# Editing an antibody Fv against a DUF3006 protein

The target is a DUF3006 domain-containing protein from Clostridiaceae.

Target sequence: MKGVVDRIEGNMVVVVLDDEQVVEINIDDFEDKVKEGDVVFKRCLKWAVDYKETEKRKETVEKYLDLFEE

Starting Fv, numbered sequentially along VH and VL: VH: QVQLVQSGAEVKKPGSSVKVSCKASGGNSDLYSDSWVRQAPGQGLEWMGGIIPIDGTTNYAQKFQGRVTITADESTSTAYMELSSLRSEDTAVYYCARGPGLFWVSQFWGQGTLVTVSS VL: DIVMTQSPDSLAVSLGERATINCKSSQSLYNYLAKLHSLAWYQQKPGQPPKLLIYWASKRASGVPDRFSGSGSGTDFTLTISSLQAEDVAVYYCQQFRLTPATFGQGTKVEIK

This is the structural model for those sequences.
Amino acid sequence: MKGVVDRIEGNMVVVVLDDEQVVEINIDDFEDKVKEGDVVFKRCLKWAVDYKETEKRKETVEKYLDLFEE
Amino acid sequence: QVQLVQSGAEVKKPGSSVKVSCKASGGNSDLYSDSWVRQAPGQGLEWMGGIIPIDGTTNYAQKFQGRVTITADESTSTAYMELSSLRSEDTAVYYCARGPGLFWVSQFWGQGTLVTVSS
Amino acid sequence: DIVMTQSPDSLAVSLGERATINCKSSQSLYNYLAKLHSLAWYQQKPGQPPKLLIYWASKRASGVPDRFSGSGSGTDFTLTISSLQAEDVAVYYCQQFRLTPATFGQGTKVEIK
Repeated sequence: MKGVVDRIEGNMVVVVLDDEQVVEINIDDFEDKVKEGDVVFKRCLKWAVDYKETEKRKETVEKYLDLFEE
Repeated sequence: QVQLVQSGAEVKKPGSSVKVSCKASGGNSDLYSDSWVRQAPGQGLEWMGGIIPIDGTTNYAQKFQGRVTITADESTSTAYMELSSLRSEDTAVYYCARGPGLFWVSQFWGQGTLVTVSS
Repeated sequence: DIVMTQSPDSLAVSLGERATINCKSSQSLYNYLAKLHSLAWYQQKPGQPPKLLIYWASKRASGVPDRFSGSGSGTDFTLTISSLQAEDVAVYYCQQFRLTPATFGQGTKVEIK
């Protein structure tokens, strides 16, 4: 179960899952420090950051942002 | 520049199916998506679904899930939308539209295909 | 589904005056990877397909006159026509592309007063 951190509101981390469901996760349930745009996944009882996938997805989005034809 | 040309208007009976084609010309990117948007007479726009032809990824609005099939033939630069089990409320102009493949926003639009469902 | 609500439903504006159309989404349209809002504006004249005016909330599409501008963030967005021209008489739609299904506002008809 993977998703991307949409925003952080106090102790609440809002994650948009890859199936587009929105979940709210307490920040204390993360193994790593999280920030907006991080790709996160559930590992047993906690959540972790997938740093490689985070960078991969950022690169993909940047590629598509410039495809509107003039 | 991209141009999208759709197949002609159709008159269908309830319970039948319709398949609308959308042929693209121009443009050199293969990183695009094709969307299908319909508009009932006097009404607004309704997104039905889309396809990203390079990898075949499809997405359908829940309202049409099970009735709509969207396909693409890259060798002919043609996308298809088939809507089955037609009802009178499916009477609409059906548009194909194209934009950047990751996002369902449409820069280029076909001329529209009127599908009339009547008994 | 993300609900898009436009206001007003219709608008009459004198030639050369400012027209303002509002669009509100039922949830945030911010795309965390793009760092932009997934909102577009389209113009549709009778008998024609829609035409893309604005994407990513504020970027003008190719060939769109400078008098068209988009603004807003989060759930609240605005299309502004700074000096209405006769050819701007049309129905205008906002559209979110943050989540599937993409959804449109109900449209705003703009007329000359």

All structures and outcomes here are computed predictions, not laboratory measurements.

## Step 1: VH P100I

VH P100, in CDR-H3, rests against target L67 and F68. Does isoleucine here predict a stronger binder, a weaker binder or no change?

A weaker binder. The variant cannot be placed reliably on the target, so its contacts are unknown. Proline's rigid ring may hold the loop in a useful shape, and it stays.

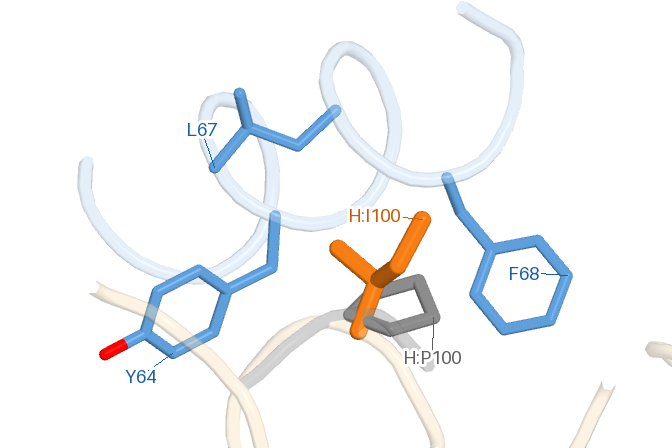
VH P100I beside target Y64, L67 and F68, with the old side chain gray, the new one orange and the target's residues blue. Only one of the repeated predictions is pictured each time, with dashes for its possible hydrogen bonds; a bond that most other predictions lack is treated as absent in the text.

## Step 2: VH F103L

VH F103, also in CDR-H3, touches target Y64 and L65. What would you expect from leucine?

Expect weaker binding, most likely. No dependable binding arrangement emerges. Leucine is hydrophobic too, but may cover this helical patch less well than a broad ring. F103 stays.

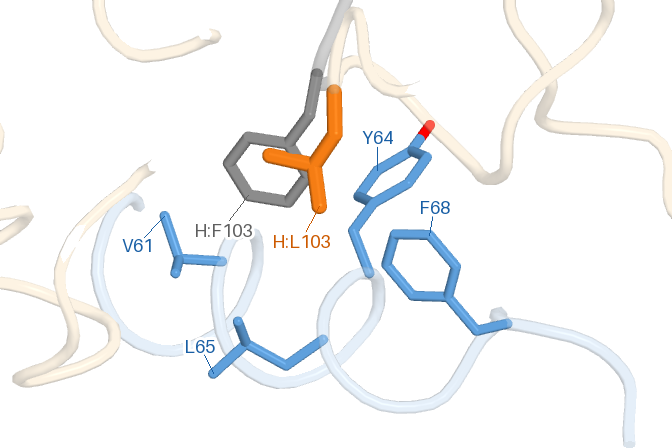
VH F103L, laid onto the earlier design's pose, near target V61, Y64, L65 and F68.

## Step 3: VL Y32F

VL Y32, in CDR-L1, lies against target D6. What affinity change is expected with phenylalanine?

None to speak of, so the edit is dropped. The ring still meets D6 and also reaches target E36, suggesting that tyrosine's hydroxyl adds little.

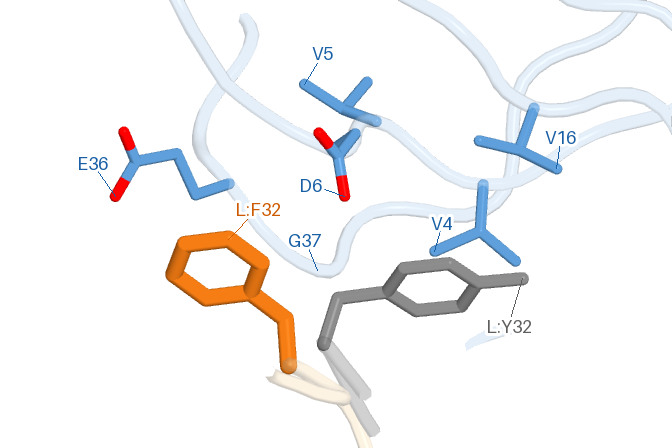
VL Y32F near target D6, E36 and G37.

## Step 4: VL Y32H

Histidine now replaces the same tyrosine beside target D6. How does its predicted binding compare with the best design so far?

It probably outperforms that design, and the edit is kept. VL H32 hydrogen-bonds to target E36 and the backbone of D6. The Fv shifts, bringing VH S29 and Y32 onto target F68 while VH L31 leaves target K63 and L67. A compact polar ring may suit this acidic patch better than either larger ring.

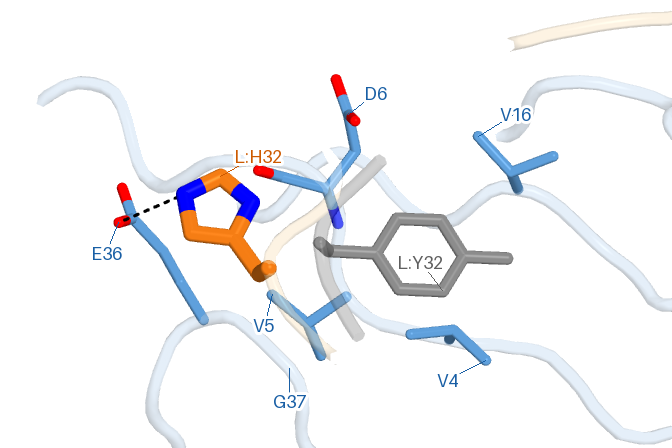
VL Y32H near target D6, E36 and G37.

## Step 5: VH F103R

In the shifted complex, VH F103 touches target V61. Would arginine make a better or a worse binder?

A far worse one, by prediction, and it is discarded. Its placement is too uncertain to read contacts from, but a charge is probably costly against this hydrophobic surface.

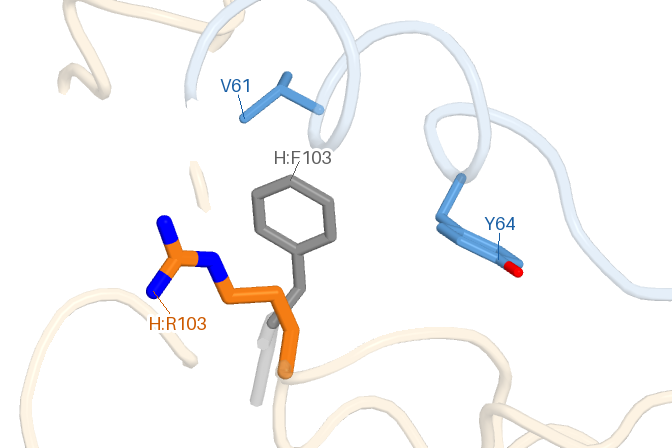
VH F103R beside target V61 and Y64.

## Step 6: VH F103D

How does exchanging that same ring, next to target V61, for aspartate alter the interaction?

The predicted interaction is greatly diminished, again with no trustworthy placement. Since leucine and both charges lose ground, the position seems to need aromatic bulk as well as hydrophobicity. F103 remains.

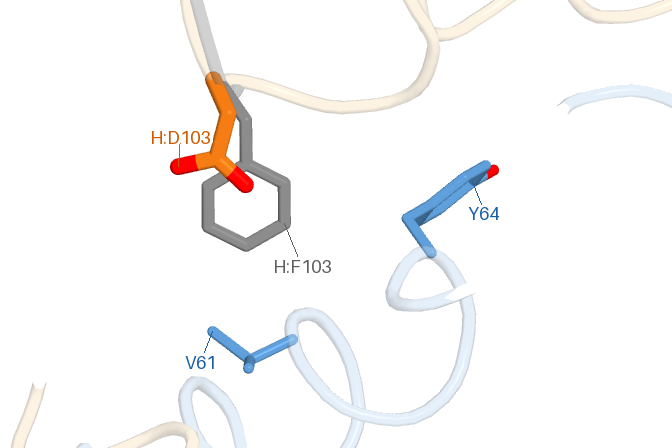
VH F103D, laid onto the earlier design's pose, beside target V61 and Y64.

## Step 7: VL R98V

VL R98, in CDR-L3, forms a salt bridge with target D6. Where does valine belong: stronger, weaker or unchanged binding?

About unchanged in the prediction, so arginine stays. Valine has no lasting hold on the target, but VL K59 gains a salt bridge with target D66 and VH R98 meets target F68, which may offset the loss.

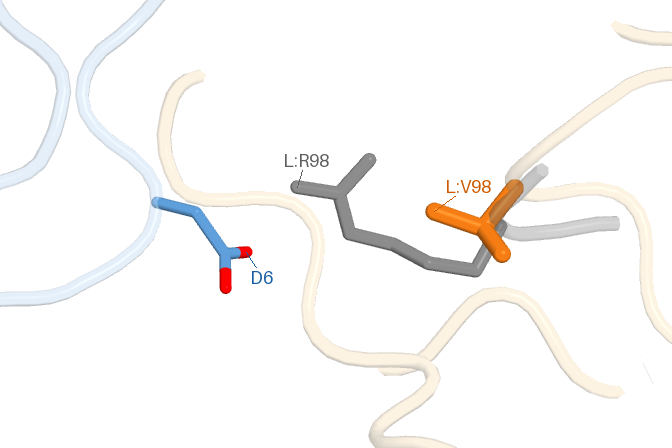
VL R98V beside target D6.

## Step 8: VL K35E

VL K35, in CDR-L1, makes no consistent contact with the target. What would you expect from reversing its charge with glutamate?

Expect stronger binding, probably, and the edit carries forward. Glutamate makes no consistent contact either, while target G37 now touches VL H32 instead of VL L33. These contacts do not explain the gain.

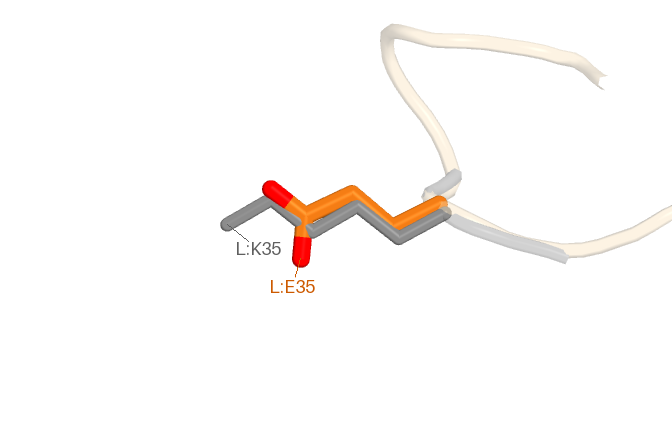
VL K35E, with no target residue close enough to draw.

## Step 9: VL T100R

VL T100, in CDR-L3, hydrogen-bonds to target E20 through both backbone and side chain. What is the expected affinity change with arginine?

Hardly any, so threonine stays. Arginine keeps the backbone bond, forms a salt bridge with E20 and bonds to the backbone of target D19. The cost of ordering and desolvating a long side chain may cancel those gains.

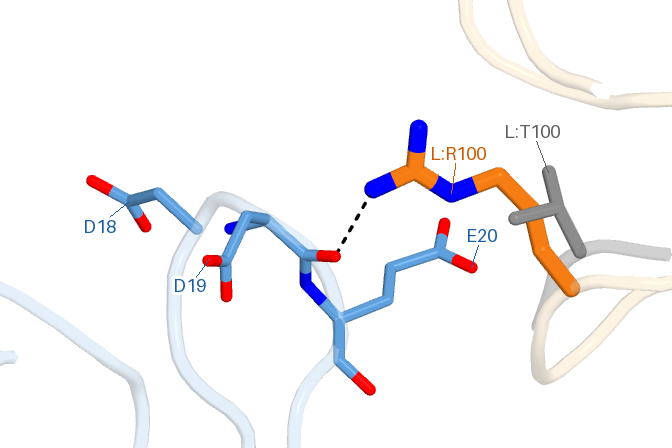
VL T100R near target D18, D19 and E20.

## Step 10: VL H32Y

VL H32 now touches target D6, E36 and G37 and hydrogen-bonds to the D6 backbone. How does a return to tyrosine compare with the best design so far?

It is predicted to underperform by a wide margin, so histidine stays. Tyrosine retains those contacts and even adds a hydrogen bond to E36, leaving the loss unexplained. The preference for histidine does agree with step 4.

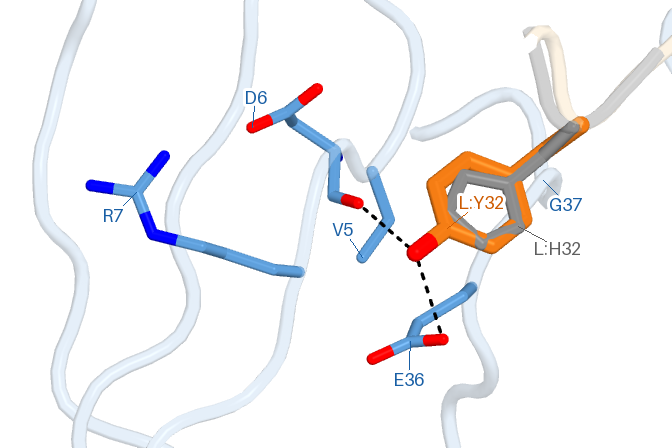
VL H32Y near target D6, E36 and G37.

## Step 11: VH F108V

VH F108, in CDR-H3, leans on target F68 and E70. Does valine make a better or a worse binder?

Neither: predicted binding stays comparable, and the edit is left out. Valine loses both contacts. Among other rearrangements, VH L31 reaches target K63 and L67, and VH F103 moves from target V61 to F68, perhaps compensating.

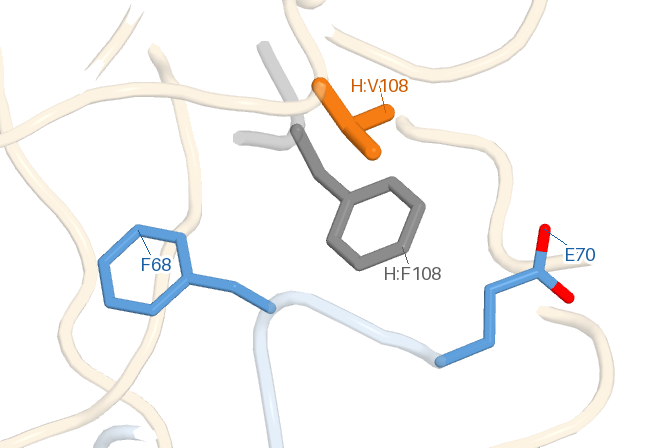
VH F108V beside target F68 and E70.

## Step 12: VL W56A

VL W56, in CDR-L2, lies against target L65 and hydrogen-bonds to its backbone. How does alanine alter the interaction?

The predicted interaction is greatly enhanced, and the edit is kept. Alanine itself makes no stable contact, but VH L31 gains target L67, VH P100 gains target Y64, and VH F103 trades target V61 for L65. VH S29 and Y32 release target F68. The bulky tryptophan may have kept the VH loops from settling against the helix.

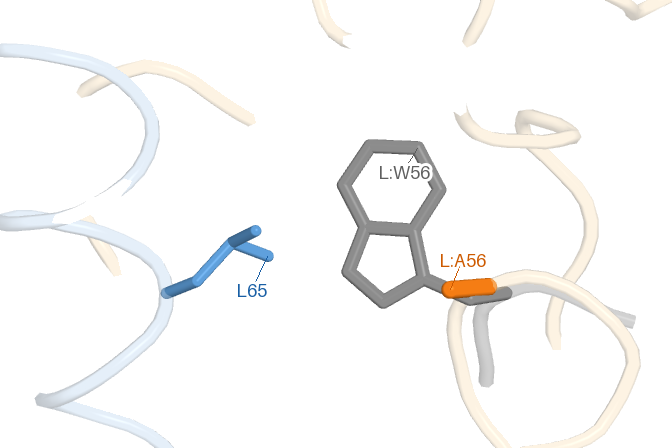
VL W56A beside target L65.

## Step 13: VL L33F

VL L33, in CDR-L1, nestles among target V4, G37, R57 and K58. Is binding with phenylalanine stronger, weaker or unchanged?

Much weaker, as computed, so leucine stays. The ring keeps those neighbors and adds target V61. The contacts alone do not explain the drop, though the larger, stiffer side chain may crowd the site.

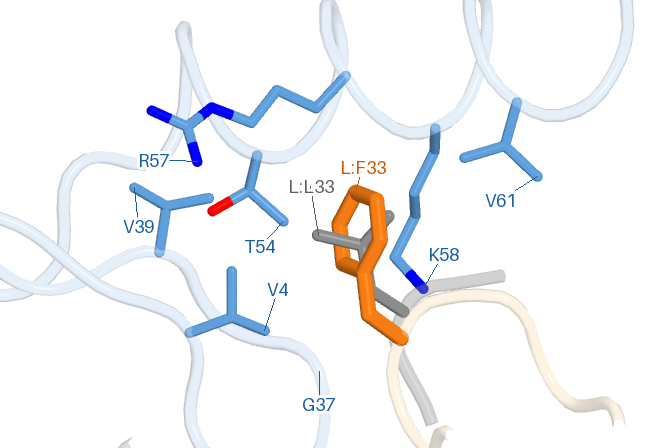
VL L33F among target V4, G37, R57, K58 and V61.

## Step 14: VL L33G

What would you expect if that leucine, between target V4, G37, R57 and K58, becomes glycine?

Expect weaker binding, in all likelihood, and leucine is retained. Glycine only grazes V4, G37 and K58, probably leaving a gap and loosening the loop. Together with step 13, this suggests a site suited to a medium-sized side chain.

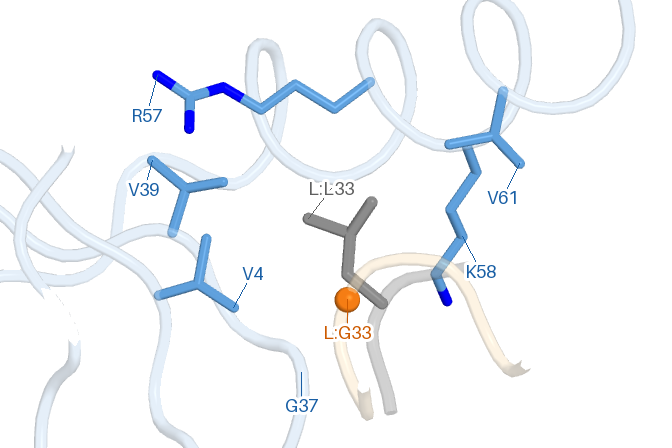
VL L33G among target V4, G37, R57 and K58.

## Step 15: VH Q107M

VH Q107, in CDR-H3, touches target F68 and hydrogen-bonds to its backbone. What affinity change is expected from methionine?

Essentially none, and glutamine stays. Methionine gives up the hydrogen bond but touches both target L67 and F68, apparently an even trade of polar for nonpolar contact.

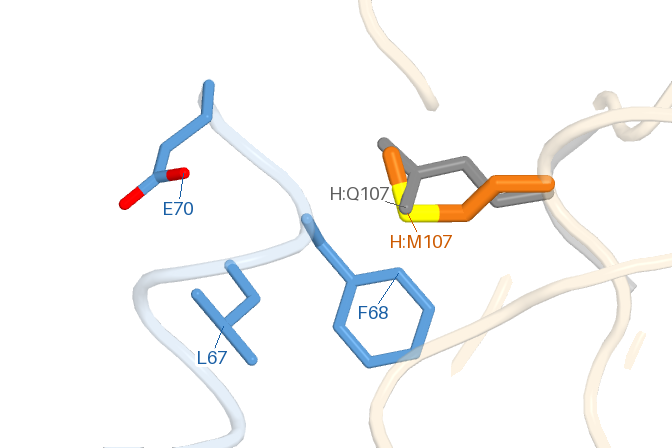
VH Q107M near target L67, F68 and E70.

## Step 16: VL Y55D

VL Y55, a framework residue, sits against target F68. How does aspartate here compare with the best design so far?

Its predicted binding falls far short, so tyrosine stays. Aspartate still touches F68 and hydrogen-bonds to target Y64, but the Fv shifts: VH L31 loses target Y64 and L67, and VH P100 loses L67 too. A small charged group is probably a poor substitute for a ring in this hydrophobic cluster.

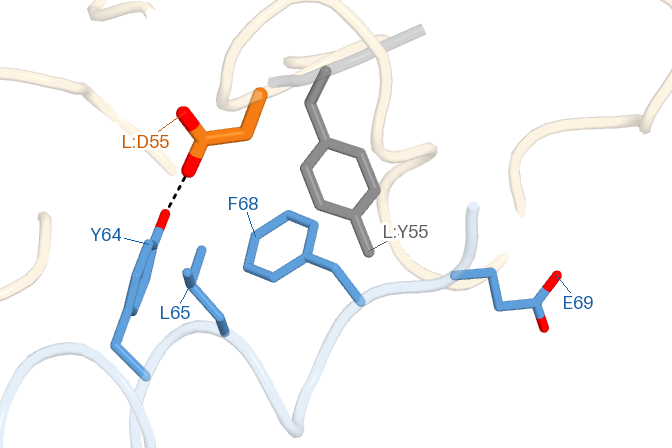
VL Y55D near target Y64, L65, F68 and E69.

## The design with VL Y32H, K35E and W56A

The best design overall carries these three edits and is predicted to bind far better than the starting Fv.

Final sequence: VH: QVQLVQSGAEVKKPGSSVKVSCKASGGNSDLYSDSWVRQAPGQGLEWMGGIIPIDGTTNYAQKFQGRVTITADESTSTAYMELSSLRSEDTAVYYCARGPGLFWVSQFWGQGTLVTVSS VL: DIVMTQSPDSLAVSLGERATINCKSSQSLYNHLAELHSLAWYQQKPGQPPKLLIYAASKRASGVPDRFSGSGSGTDFTLTISSLQAEDVAVYYCQQFRLTPATFGQGTKVEIK

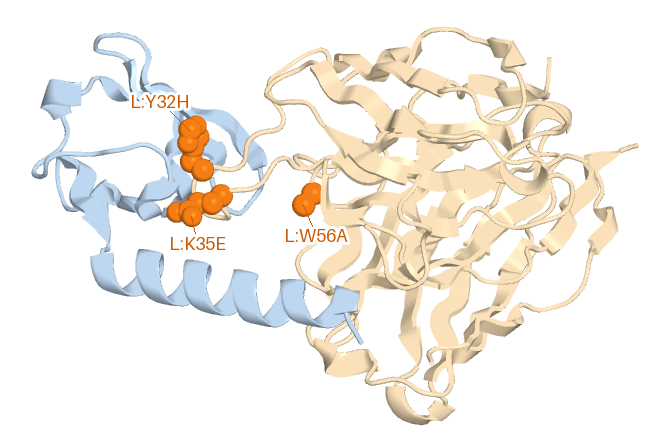
The whole final complex, with the target pale blue, the binder pale orange and the side chains that differ from the start as orange spheres.

## What does this target want from a binder?

The predictions favor hydrophobic cover for the target's helical V61, Y64, L65, L67 and F68. Much of it comes from VH L31, P100, L102, F103 and V105, together with VL Y55. Among the residues tried, they prefer proline at VH 100, aromatic rings at VH 103 and VL 55, and a small side chain at VL 56.

Beside that helix, they favor histidine at VL 32, next to target E36, and a medium-sized leucine at VL 33, among target V4, G37, R57 and K58. Glutamate is preferred to lysine at VL 35, for no evident reason. VL R98 and T100 engage target D6 and E20 respectively, yet each tolerates the replacement tried, as do VH Q107 and F108.

The predictions argue against charge at VH 103 or aspartate at VL 55, tryptophan at VL 56, and either enlarging or removing the side chain at VL 33. An added hydrogen bond or salt bridge does not by itself improve predicted binding, and the fit of the loops together appears to matter more.